The site on this bacterial ABM domain-containing protein poses a problem of mixed chemistry. Its largely helical surface sets acidic, basic and small polar side chains beside greasy ones, and an antibody has to cover it without stranding polar groups away from water.

Target: MILVTTRMKVLSEKRLELSQTLTSLSDSTRMEKGCQSCDFCQSIEDENQLFLLEEWDTRENLMTHLKSEHFKVLLGAMNFLQEPYKRMFHTVFYPKGMGKISAGNKRQNLIRLSSNL

Starting antibody Fv: VH: EVQLVESGGGLVQPGRSLRLSCAASGFTLSSYAMHWARQVPGKGLEWVSGILPLIGYIEYADSVKGRFAMSRDNAKNSLYLEMNSLRTEDTALYYCAKRLFSFNRRSYPALDVWGQGTTVTVSS VL: DIQMTQSPSSLSASVGDRVTITCRASQSIGRGLSWYQQKPGKAPKLLINSASNLQSGVPPWFSGSGSGTDFTLTISSLQPEDFATYYCQQGKLLKLTFGQGTKVEIK

Every structure and outcome here is computed rather than measured, with each effect drawn from comparing predicted interfaces. Each mutant is built on and judged against the best design so far, called the reference. Antibody residues are marked heavy or light and numbered sequentially along each chain; unmarked residues are the target's.

## Mutant 1: heavy I55T + Y57W

In CDR-H2, heavy I55 rests on A77 and F80, and heavy Y57 on V73. Changing both is predicted to be advantageous, and this becomes the reference. Heavy T55 trades F80 for G76, heavy W57 adds E69, and heavy L54 reaches A77. Broader coverage of this helix may explain the gain.

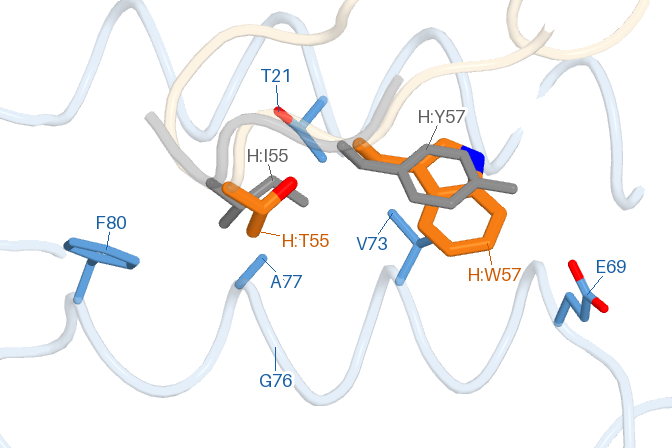
Heavy I55T + Y57W near E69, V73, G76 and A77, with old side chains gray, new ones orange and target residues blue. Here and below, any dashes link polar atoms that lie close in one sampled model; the text goes by what most predictions agree on, which may be fewer bonds.

## Mutant 2: heavy A33I + W57Y

Heavy A33 hydrogen-bonds to Q20 through its backbone, while heavy W57 touches E69 and V73. The result is a predicted gain, and both changes are kept. Heavy I33 retains the bond and also packs against Q20, and the restored tyrosine adds a hydrogen bond to E69. Either could outweigh the packing lost elsewhere.

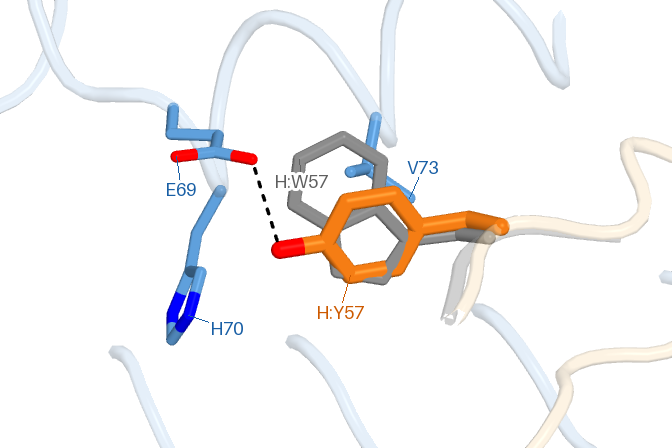
Heavy W57Y beside E69, H70 and V73.

## Mutant 3: heavy I33Q + L54F

Heavy I33 holds Q20, and heavy L54 sits among K14, E17, L18 and F80. A large predicted loss follows. Heavy Q33 exchanges Q20 packing for a hydrogen bond to S24, and heavy F54 adds A77. However, heavy T55 leaves G76 and heavy E59 loses its bond to H70, suggesting that CDR-H2 seats less well.

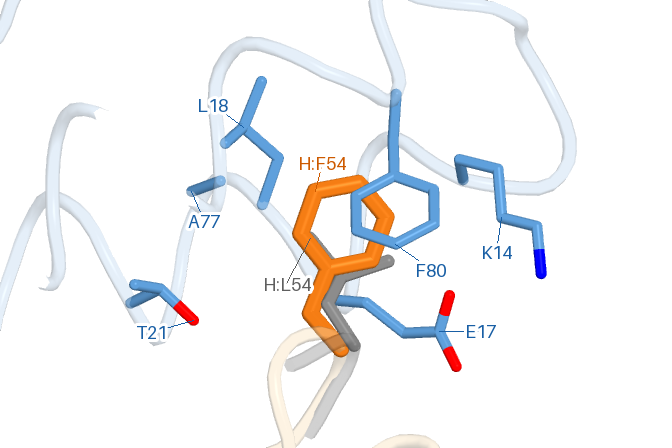
Heavy L54F among K14, E17, L18, A77 and F80.

## Mutant 4: heavy I33Y + L54Y

The same two residues, at Q20 and the patch around L18, become tyrosines. This is predicted to be severely damaging. No reliable binding arrangement emerges, so crowding by the larger rings is only a guess.

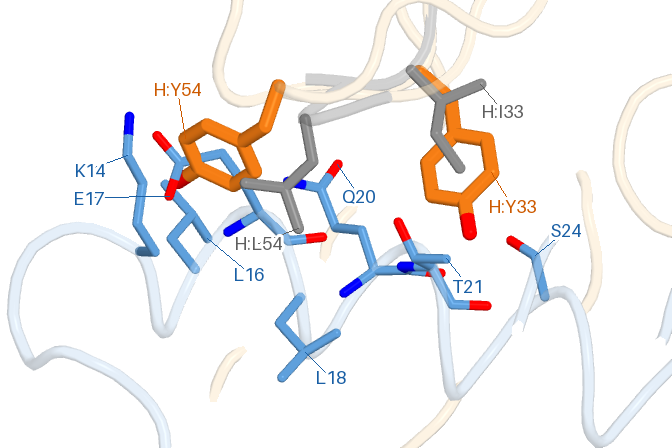
Heavy I33Y + L54Y overlaid on the reference pose near E17, L18 and Q20.

## Mutant 5: heavy L54F + R106I

Heavy L54 covers the L18 patch, while heavy R106 lies near the similarly charged R30. The predicted loss is large. Heavy F54 keeps the leucine's partners, heavy I106 finds no lasting contact, and heavy E59 again loses H70. Any relief of repulsion seems insufficient, and the phenylalanine shared with mutant 3 is a plausible culprit.

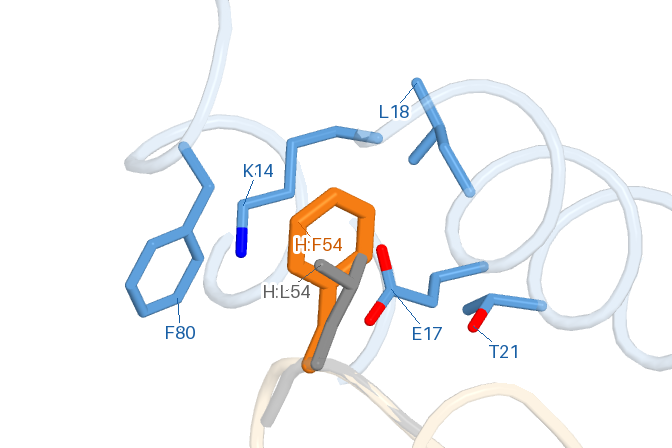
Heavy L54F with K14, E17, L18, T21 and F80.

## Mutant 6: heavy S31R + heavy N104T + light L93G

Heavy S31 hydrogen-bonds to E17 and, through its backbone, Q20. Heavy N104 has no stable partner, and light L93 touches S24, L25 and H70. Together the changes give a predicted gain and a new reference.

Heavy R31 keeps Q20, forms a salt bridge with E17, bonds to the E13 backbone and lies against L16. Light G93 gives up packing for a backbone bond to D27, while heavy T104 stays unengaged. Heavy L52 and heavy P53 pick up T21, though heavy R99 loses S24. A long cation suits the acidic corner, but its contribution is not isolated.

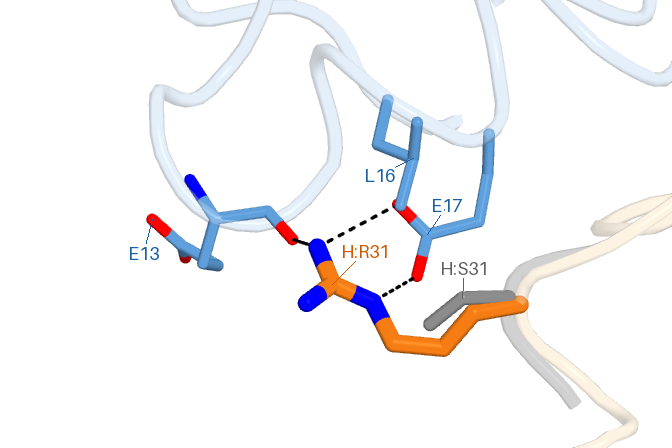
Heavy S31R beside E13, L16 and E17.

## Mutant 7: heavy R31L + F101N

Heavy R31 pairs with E17, and heavy F101 in CDR-H3 spans L16, S19 and Q20. Replacing them is predicted to be highly damaging. The antibody cannot be placed with confidence, perhaps because a charge pair and a broad packing surface vanish together.

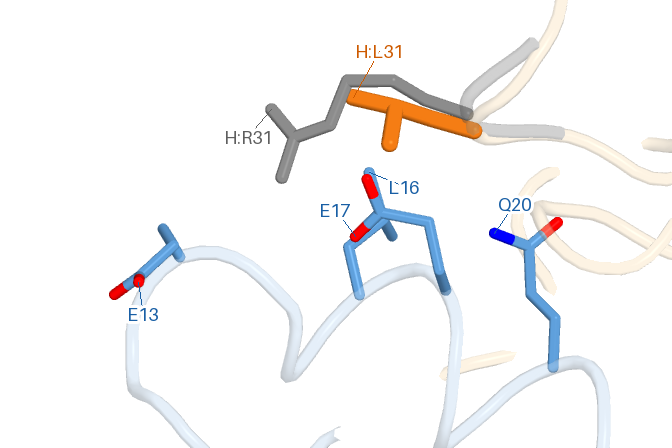
Heavy R31L overlaid on the reference pose near E13, L16, E17 and Q20.

## Mutant 8: heavy Y57L + F101L

Heavy Y57 covers E69, H70 and V73, while heavy F101 covers L16, S19 and Q20. Two leucines bring a large predicted loss. Heavy L57 retains only V73, and heavy L101 loses S19. Greasiness alone apparently cannot replace the reach of these flat rings.

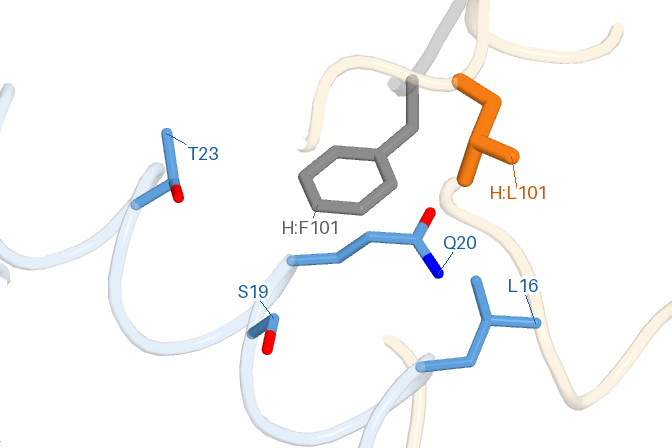
Heavy F101L beside L16, S19, Q20 and T23.

## Mutant 9: heavy L52Q + light L94Q

Heavy L52 leans on T21, and light L94 grazes S24. The pair is predicted to be strongly damaging. Heavy Q52 hydrogen-bonds to T21 and light Q94 remains marginal, but backbone bonds from heavy P53 to T21 and light G93 to D27 disappear. The new bond may not repay those losses and the cost of stripping water from an amide.

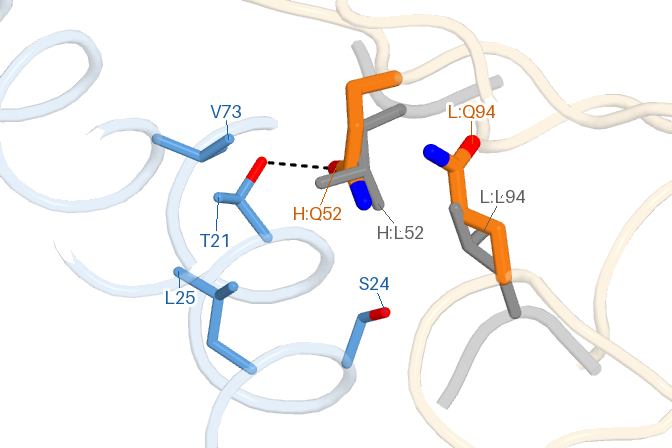
Heavy L52Q + light L94Q near T21, S24 and L25.

## Mutant 10: heavy Y57F + heavy P109T + light G93E

Heavy Y57 lies across E69, H70 and V73, heavy P109 brushes D27, and light G93 bonds to D27. The outcome is a predicted loss. Heavy F57 preserves the ring's contacts, heavy T109 disengages, and light E93 loses the backbone bond and only skims the surface. A carboxylate near D27 is probably unwelcome.

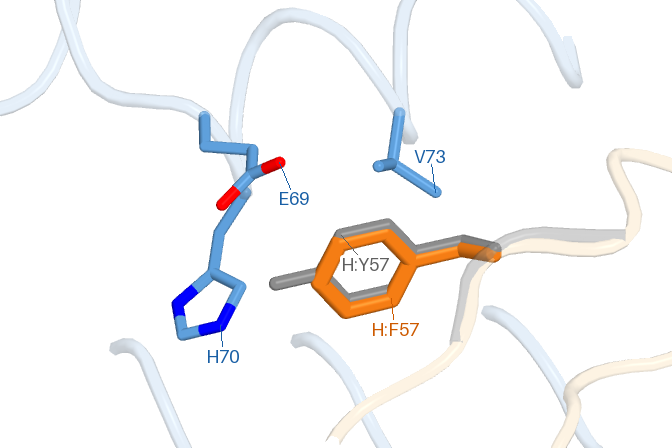
Heavy Y57F against E69, H70 and V73.

## Mutant 11: heavy E59T + heavy P109V + light G93N

Heavy E59 hydrogen-bonds to H70, while heavy P109 and light G93 meet D27. Here the predicted loss is large. Heavy V109 still brushes D27, but heavy T59 and light N93 both forfeit their predecessors' bonds. Threonine is probably too short, and glycine may permit an approach that neither asparagine nor glutamate allows.

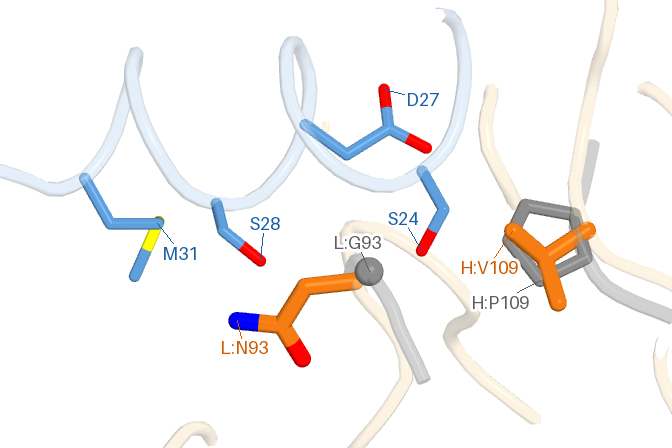
Light G93N + heavy P109V near S24, D27, S28 and M31.

## Mutant 12: heavy R31L + L52F + F101E

Heavy R31 engages E13 and E17, heavy L52 touches T21, and heavy F101 covers L16, S19 and Q20. The combination is predicted to be very damaging, leaving no trustworthy pose. Removing a cation and adding an anion near an acidic stretch could contribute.

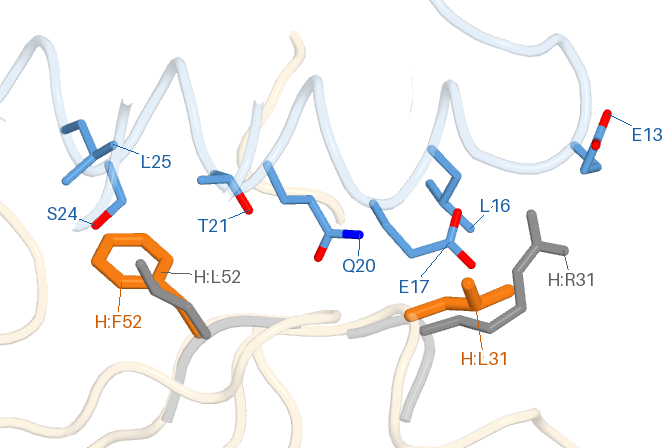
Heavy R31L + L52F overlaid on the reference pose near E13, E17 and T21.

## Mutant 13: heavy T55E + heavy Y57E + light K92R

Heavy T55 touches V73, G76 and A77, heavy Y57 meets E69, H70 and V73, and light K92 rests on M31. A steep predicted loss results, with the antibody's placement uncertain. Two carboxylates would plausibly suit neither the nonpolar patch nor E69.

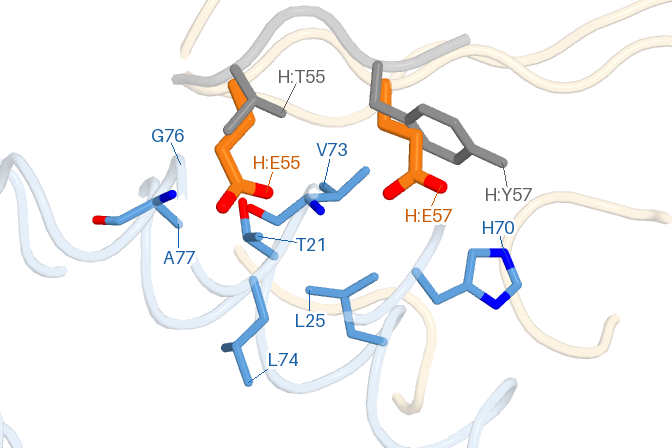
Heavy T55E + Y57E overlaid on the reference pose near H70, V73, G76 and A77.

## Mutant 14: heavy L54I + F103V

Heavy L54 contacts E17, L18 and F80, and heavy F103 lies on R15 and L16. These changes are predicted to be damaging. Heavy I54 keeps the same partners, whereas heavy V103 has no consistent contact. The missing ring is the likelier cause, although isoleucine's branching may matter too.

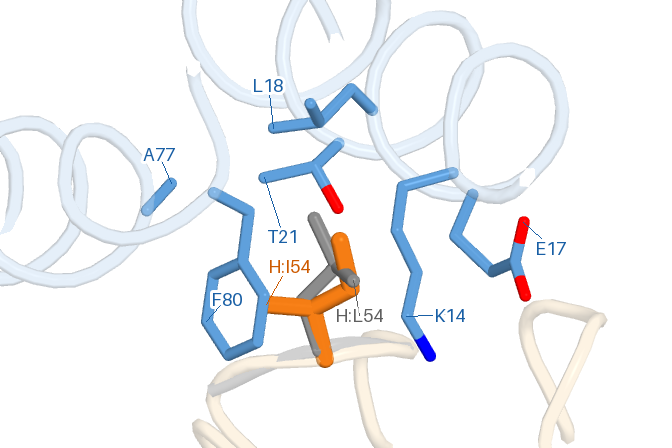
Heavy L54I near E17, L18 and F80.

## Mutant 15: heavy R31K + P53L

Heavy R31 bridges to E17, which heavy P53 also touches while bonding to T21. The mutant shows a predicted loss. Yet heavy K31 reproduces arginine's interactions, and heavy L53 keeps proline's and adds Q20. Although heavy T55 slips off G76, the contacts offer no clear explanation.

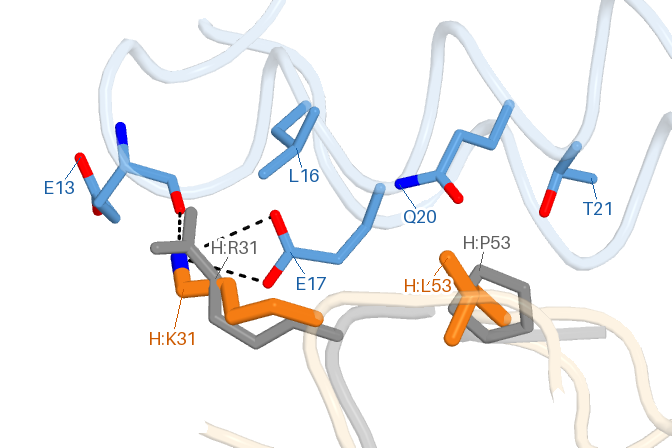
Heavy R31K + P53L beside E13, E17, Q20 and T21.

## Mutant 16: heavy Y57P + F101P

Prolines replace the rings covering E69, H70 and V73 on one helix and L16, S19 and Q20 on another. The predicted loss is severe, and no dependable complex emerges. Proline removes aromatic surface and restricts the backbone, so both packing and loop shape may suffer.

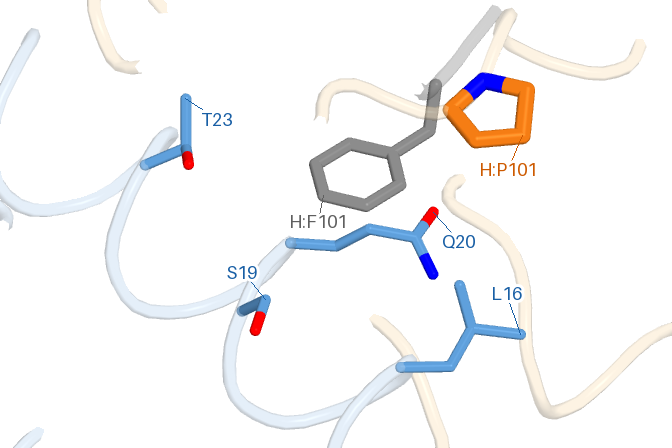
Heavy F101P overlaid on the reference pose near L16, S19 and Q20.

## What this target wants

Mutant 6 is the best design overall, a large predicted gain over the start. It carries heavy S31R + A33I + I55T + N104T and light L93G.

Final design: VH: EVQLVESGGGLVQPGRSLRLSCAASGFTLSRYIMHWARQVPGKGLEWVSGILPLTGYIEYADSVKGRFAMSRDNAKNSLYLEMNSLRTEDTALYYCAKRLFSFTRRSYPALDVWGQGTTVTVSS VL: DIQMTQSPSSLSASVGDRVTITCRASQSIGRGLSWYQQKPGKAPKLLINSASNLQSGVPPWFSGSGSGTDFTLTISSLQPEDFATYYCQQGKGLKLTFGQGTKVEIK

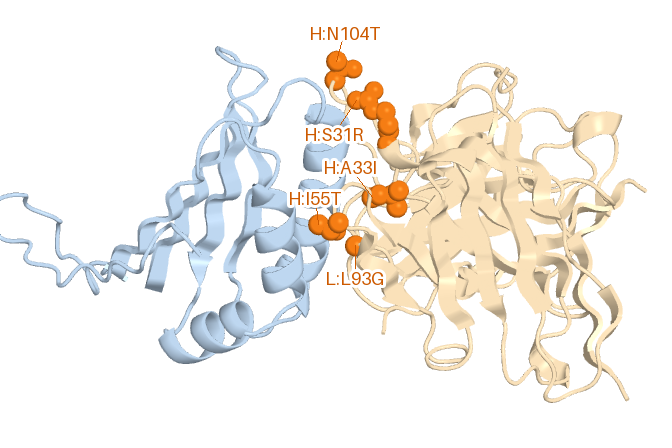
The final complex, with the target pale blue, the antibody pale orange and side chains that differ from the start as orange spheres.

Because changes always come in groups, preferences at single positions are inferences. The predictions favor an interface led by the heavy chain, with arginine at heavy 31 facing E13 and E17, and isoleucine at heavy 33 against Q20. In CDR-H2, they favor heavy L52 and heavy P53 at T21, leucine at heavy 54 against L18 and F80, and a compact threonine at heavy 55 beside G76 and A77.

They also favor aromatic rings at heavy 57, over E69, H70 and V73, and at heavy 101 and 103, around L16. Heavy E59 supplies a hydrogen bond to H70, and glycine at light 93 offers its backbone to D27.

The predictions argue against rings at heavy 54, glutamine at heavy 33 or 52, acids facing V73 or D27, and smaller replacements for the aromatic contacts. Even conservative swaps that preserve their contacts can accompany a predicted loss.